Side-chain changes in a nanobody designed against a Hoeflea UPF0102 protein

The starting design is a 122-residue nanobody that sits against a strand of its target, the UPF0102 protein HOE425_333191 from Hoeflea, and reaches a helix and loops nearby. All structures and binding outcomes here are computed predictions, not measurements. Both chains are numbered sequentially, without an antibody numbering scheme.

Target sequence, possibly one domain of the protein: MSAGDRLDRKRRSERKGRRAEWFAAMALMLKGYRIVALRYRTPLGEIDIVARKRDLIAFIEVKARRDLASGVDAVSYSAQRRIQAAGELFIGRQPASASLSWRHDIIVVSPWKWPVHLKDAF

Starting nanobody: QVQLVESGGGSVQAGGSLRLSCAASGSTSNISNMGWYRQAPGKQRELVAAINRNRIPLYADFVKGRFTISRDNAKNTVYLQMNSLKPEDTAVYYCKADQYDGRDRDRPYPYWGQGTQVTVSS

Computed backbone of the complex, before any changes:
């Protein structure tokens, strides 16, 4: 496998991941959420989608159904810790954090099916 | 429907320690995040620490490793161990618990305790 082949596979994987995040974001907007950020990156970790509905902040991890079929947990404990640390930084930067509630969710995206929204997953 | 009772406040000298407790009673199903907030005179209530049902903590920057939050889910009780206390930590400390309606997981309802005074003298 050449270096060019590896780069092309990486680019295709990144595009598939972005499309899944897009579908998840659209599903959230249909449920009345406002998208606050996509791919919120911090030194402590990355959150796929930050969404808001009234005083609720939802930190969303997006997973393809294929990942779940591999027999691993949807989000590993170490990934949960990194996502929670990034959410901590987000909440700490909000001017009225005492009035906010937050939740960590998983959205599972499958081809030709509506996304599944697992609320308060971790 | 959820009642929060704080205890463990009091007066200490700078450098001292206190341990706060908050017990939730009543209809305690679907409690998710629990946490501690504080409010000094003339200031807005601010997050100190929070902990989710999986016992993953979140701390404000000013804590800087001095405080430790923990949770006993069997007792529906959250604790805040406060070490190396400074006069700047003087405030009323409030317990907060978020409870979801079993039908509407997008609308958390916050419950607050009455607060416990912490006073740190030089």
């Amino acid at each position: 496998m050449s270096a060019g082949d590896r780069l092309d596979r990486k680019r295709r994987s990144e595009r598939k991941g972005r499309r899944a995040e897009w579908f998840a974001a659209m599903a959230l907007m249909l449920k009345g959420y406002r998208i606050v950020a996509l791919r919120y990156r911090t030194p402590l970790g990355e959150i796929d989608i930050v969404a808001r509905k009234r005083d609720l902040i939802a930190f969303i991890e997006v997973k393809a159904r294929r990942d779940l079929a591999s027999g691993v947990d949807a989000v590993s404990y170490s990934a949960q810790r990194r996502i929670q640390a990034a959410g901590e930084l987000f909440i700490g930067r909000q001017p009225a954090s005492a009035s906010l509630s937050w939740r960590h969710d998983i959205i599972v995206v499958s081809p030709w099916k509506w996304p599944v929204h697992l609320k308060d997953a971790f | 429907q959820v009642q929060l009772v704080e205890s463990g406040g009091g007066s200490v000298q700078a450098g001292g320690s206190l341990r706060l407790s908050c017990a939730a009673s009543g209809s305690t199903s679907n409690i998710s995040n629990m946490g501690w907030y504080r409010q000094a005179p003339g200031k807005q209530r601010e997050l100190v620490a929070a902990i989710n049902r999986n016992r993953i903590p979140l701390y404000a920057d000013f804590v800087k490793g001095r405080f430790t939050i923990s949770r006993d889910n069997a007792k529906n009780t959250v604790y805040l161990q406060m070490n190396s206390l400074k006069p700047e930590d003087t405030a009323v400390y409030y317990c907060k618990a978020d409870q979801y309606d079993g039908r509407d997981r997008d609308r958390p309802y916050p419950y607050w305790g009455q607060g416990t005074q912490v006073t740190v003298s030089s």

The nanobody's L47, A50 and L58 gather around target W102, whose backbone hydrogen-bonds to N33 of CDR1. CDR2 runs along the target helix bearing Q84 and E88, while framework residues Y37 and R45 rest on target A98. In CDR3, D106 forms salt bridges with target K53, R103 and K119.

1. The first variant combines Y59H in CDR2 with P110R in CDR3. The backbone of Y59 hydrogen-bonds to target E88, whereas P110 has no lasting contact. Computed binding goes up, and both changes are carried forward. H59 only grazes E88, but R110 forms a salt bridge with target D55 and hydrogen-bonds to target S101 and the S99 backbone. Binder S32 also gains a hydrogen bond to target D120. Arginine's reach and charge plausibly suit this polar patch, though the pair shares the credit.

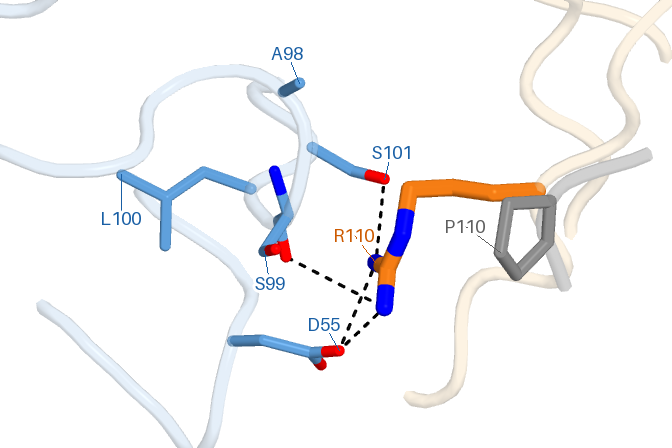
P110R beside target D55 and A98 to S101, with the old side chain gray, the new one orange and target residues blue. These views use one predicted model apiece and draw its polar contacts as dashes; the discussion ignores those that don't recur across predictions.

2. N33V in CDR1 is paired with P57R in CDR2. N33 bonds to the backbone of target W102, and P57 brushes target R81 and Q84. The variant is a poorer predicted binder and is set aside. V33 scarcely reaches W102, and R57 finds no stable partner. Valine's side chain cannot hydrogen-bond, which may matter, but either change could be responsible.

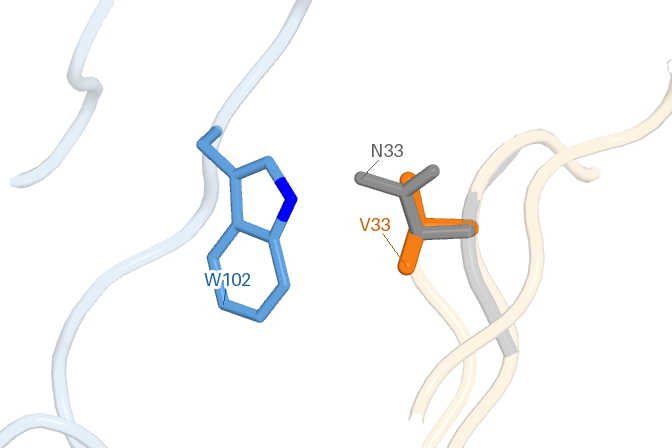
N33V beside target W102.

3. R105Q replaces a CDR3 arginine that has no persistent target contact in the running best. Predicted binding is essentially unchanged, so arginine stays. Q105 lies against target K119 and bonds to target R103 through its own backbone. That bond needs no particular side chain, which may explain the indifference.

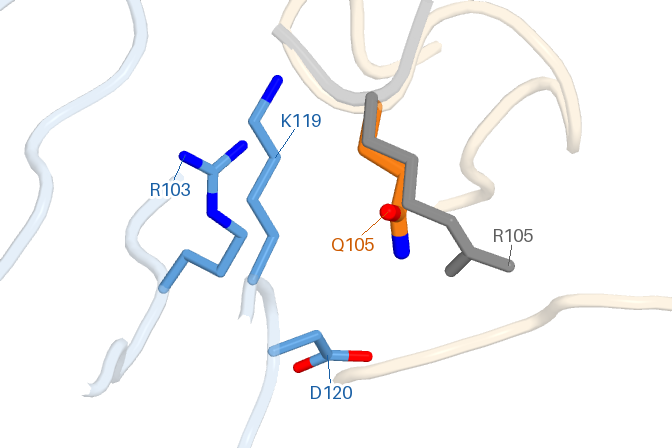
R105Q with target R103, K119 and D120.

4. Y100W enlarges a CDR3 aromatic residue that rests on target R103 and D120. The variant performs about equally in silico and is not kept. W100 contacts target L56 and R103 and hydrogen-bonds to D120, while binder S32 loses its bond to D120. The extra ring surface apparently brings no net benefit.

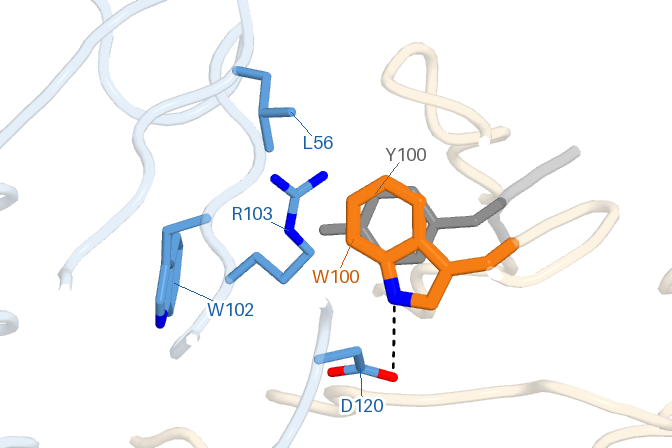
Y100W among target L56, W102, R103 and D120.

5. Y100S instead shrinks the same tyrosine, removing the ring that meets target R103 and D120. Computed binding again holds level, and tyrosine remains. S100 makes only glancing contact with D120, and the S32 bond is lost here too. Since both larger and smaller residues are tolerated, this position probably contributes little.

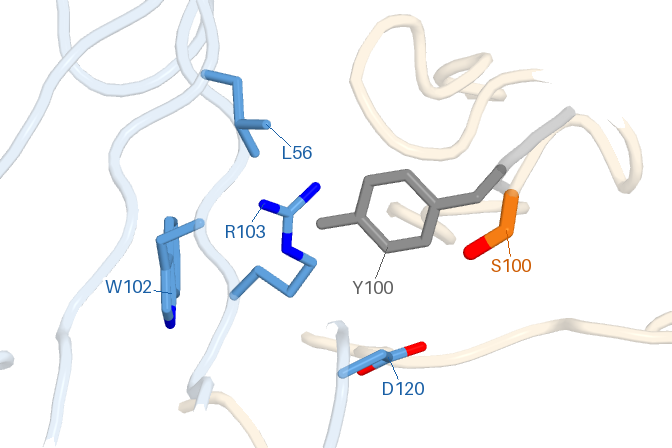
Y100S with target L56, W102, R103 and D120.

6. K96H alters a CDR3 lysine that hydrogen-bonds to the backbone of target L100. No clear change in affinity is expected, and lysine is retained. H96 has no regular contact, but binder R110 gives up target D55 and bonds to the backbones of target A98 and L100. The arginine seems to stand in for the missing lysine.

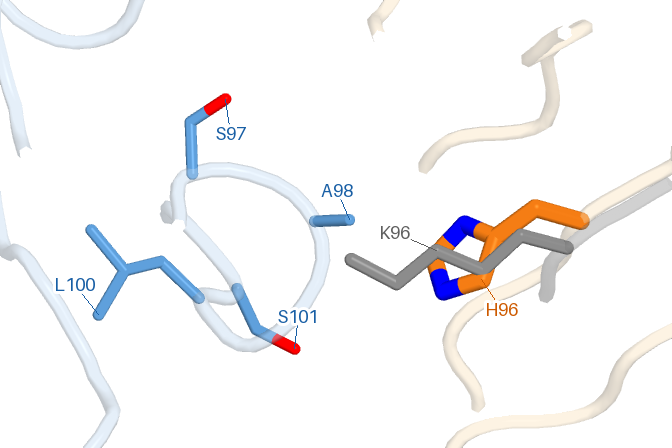
K96H near target S97, A98, L100 and S101.

7. N33F is combined with the reversion R110P. N33 bonds to the target W102 backbone, and R110 engages target D55, S99 and S101. The result is a predicted loss, and neither change is kept. F33 leans on W102 without the hydrogen bond, P110 makes no lasting contact, and binder R45 and W112 leave target A98. Both changes remove polar interactions, so the cost cannot be assigned to one.

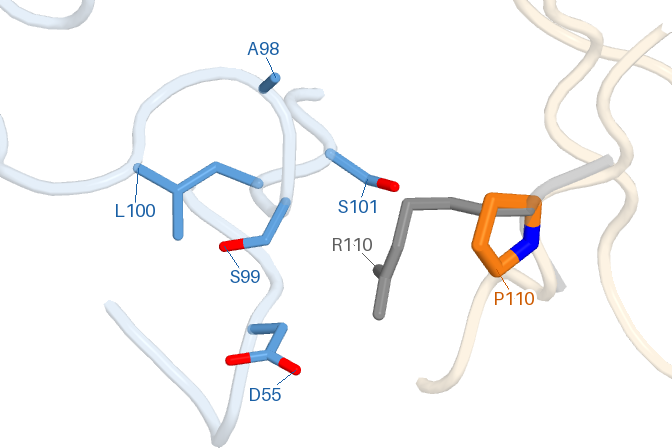
R110P beside target D55 and A98 to S101.

8. R53K exchanges one positive residue for another in CDR2, where arginine forms a salt bridge with target D120 and bonds to its backbone. The change is expected to enhance affinity and joins the running best. Binder K53 preserves both interactions and also presses against target D120 and F122, while binder N54 gains a hydrogen bond to target Q80. The slimmer lysine may fit more closely against the end of the target chain.

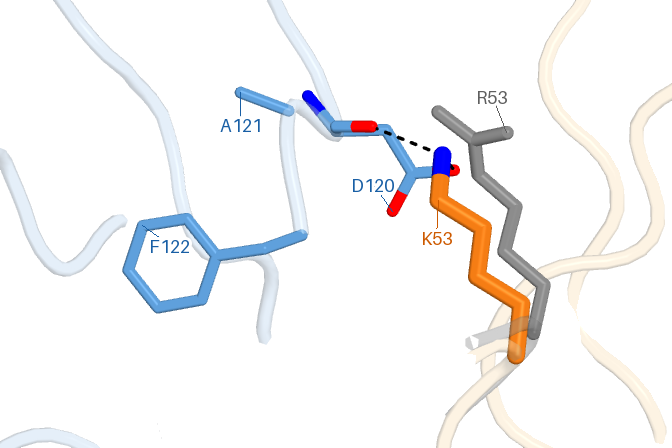
R53K with target D120, A121 and F122.

9. R110I puts a hydrophobic residue in place of the arginine that pairs with target D55 and hydrogen-bonds to target S101. This variant underperforms in silico, so arginine stays. I110 just skims target S99 and S101, with no salt bridge. Made alone, the change supports the inference that this site favors a long, positive hydrogen-bond donor.

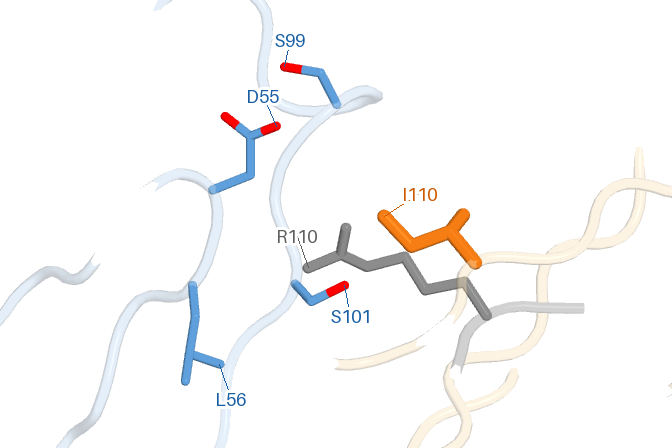
R110I near target D55, L56, S99 and S101.

10. P57Q replaces a CDR2 proline that now has no consistent target contact. It yields a predicted gain and is carried forward. The backbone of Q57 hydrogen-bonds to target Q84, and its neighbors rearrange: binder N52 and N54 leave target Q84 and Q80 for F122, and binder I56 meets target H104. The benefit probably comes from a reseating of the loop, since the glutamine side chain shows no direct bond.

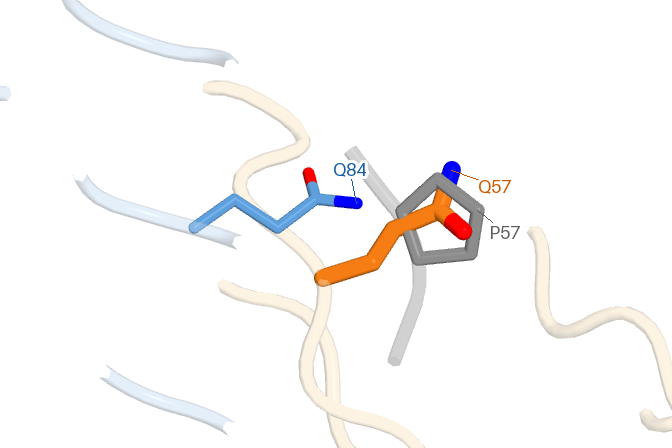
P57Q beside target Q84.

11. P108E introduces a negative charge in CDR3, where proline rests on target S101. Computed binding goes down sharply, and the change is discarded. E108 still contacts S101, but binder L47 loses target W102, N54 loses target F122, and S32 loses target D120. The local contact does not explain the drop; proline's rigidity may help hold CDR3, and thereby the whole nanobody, in position.

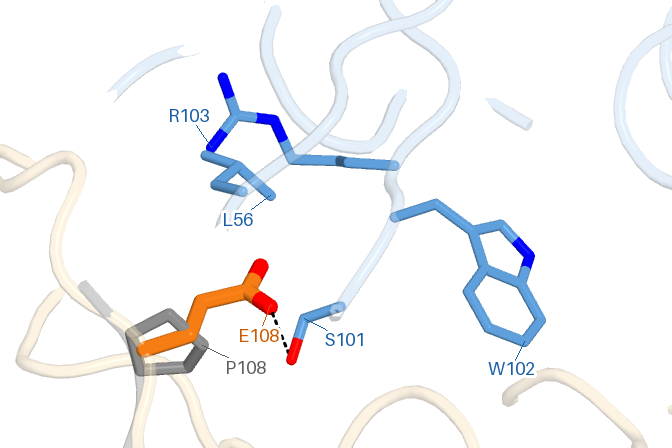
P108E with target L56 and S101 to R103.

12. Q57S shortens the residue whose backbone bonds to target Q84. The variant is a far poorer predicted binder, and glutamine stays. S57 has no stable contact, binder N52 and N54 release target F122, and I56 loses target H104 while gaining Y77. Serine offers the same backbone groups as glutamine, so merely removing proline appears insufficient to seat the loop.

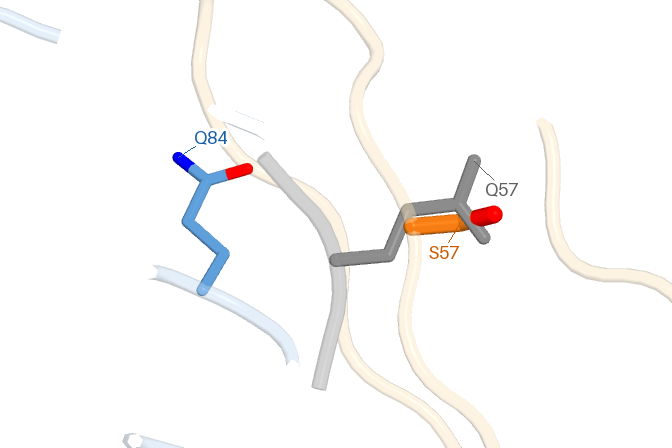
Q57S beside target Q84.

13. R55G and L58V are made together in CDR2. R55 only brushes target R81 and Q84, while L58 lies against target G87, E88, I91 and W102. The pair outperforms the running best in silico and replaces it. G55 grazes Q84, V58 keeps E88, I91 and W102, and binder H59 gains a side-chain hydrogen bond to E88. Smaller residues may let the loop settle against the helix, and removing a positive charge near target R81 could help, but the effects are not separated.

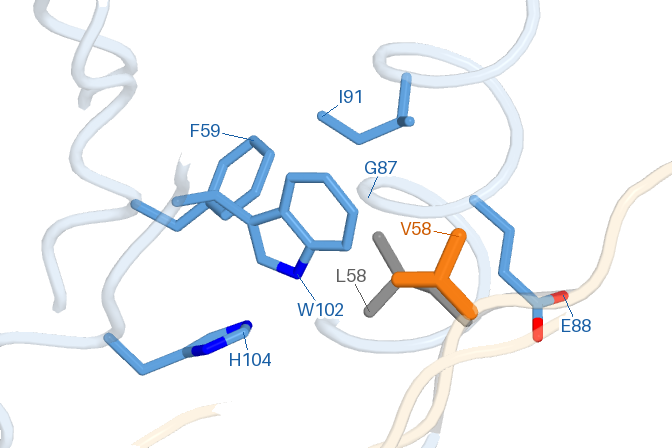
L58V among target F59, G87, E88, I91, W102 and H104.

14. Q57R places a longer, charged residue at the position whose backbone bonds to target Q84. It is expected to reduce affinity greatly and is not adopted. R57 holds no contact, binder N54 and I56 lose target F122, and I56 shifts from target H104 to R81. As with serine, CDR2 appears to slip. Glutamine may offer a suitable combination of length and neutrality, although the contacts do not show why.

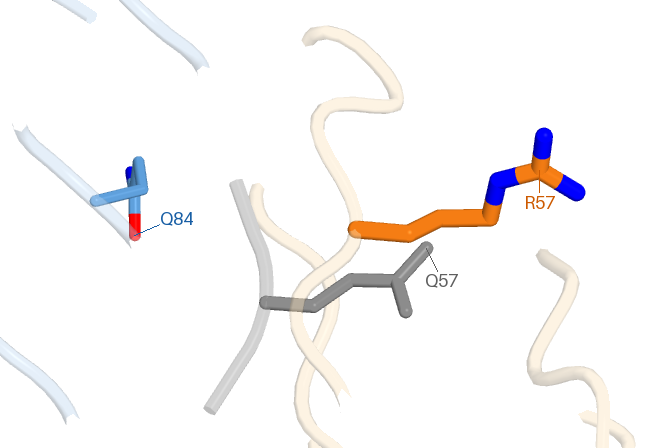
Q57R beside target Q84.

15. H59Y restores the starting tyrosine where histidine now bonds to target E88 through both backbone and side chain. A large predicted loss follows, so histidine remains. Y59 makes no lasting contact, binder L47 loses target W102, and N52 and N54 lose target F122. Tyrosine's backbone did reach E88 in the starting design, so the preference may depend on the remodelled loop, where the compact imidazole can bond to the glutamate.

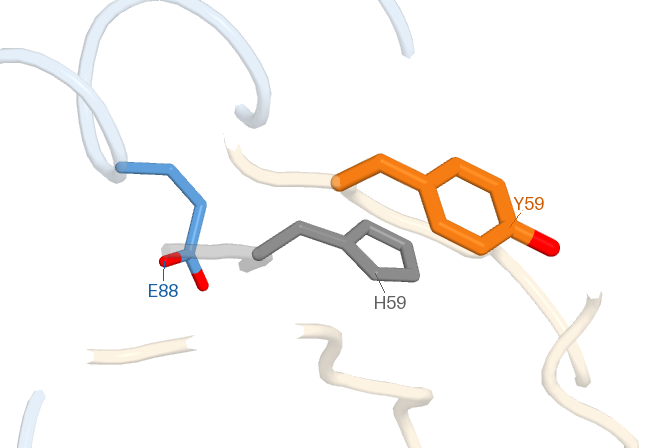
H59Y beside target E88.

The best design overall is variant 13, which carries R53K, R55G, P57Q, L58V, Y59H and P110R. It is a far better predicted binder than the starting design, and its interface is modelled with confidence.

Final nanobody: QVQLVESGGGSVQAGGSLRLSCAASGSTSNISNMGWYRQAPGKQRELVAAINKNGIQVHADFVKGRFTISRDNAKNTVYLQMNSLKPEDTAVYYCKADQYDGRDRDRPYRYWGQGTQVTVSS

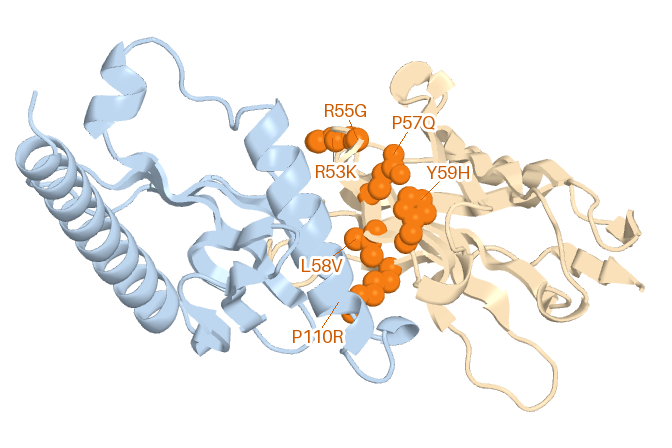
The final complex, with the target pale blue, the binder pale orange and side chains that differ from the start as orange spheres.

The predictions favor a binder that surrounds target W102 with nonpolar side chains, here L47, A50 and V58, and seats CDR2 between the Q84 to E88 helix and target F122. That seating is best served by glutamine at binder position 57 and histidine at 59, with glycine at 55 and valine at 58 supported only as a pair. Lysine is preferred to arginine at 53, although its contacts with target D120 do not persist in the final model. CDR3 favors proline at 108 and arginine at 110, facing target D55 and S101.

Binder D106 meets a cluster of positive target residues and N33 bonds to the W102 backbone, but the first is never changed and the second never changed alone. Positions 96, 100 and 105 tolerate the replacements tried. The changes to avoid are serine or arginine at 57, tyrosine at 59 in the remodelled loop, glutamate at 108 and, at a smaller predicted cost, isoleucine at 110.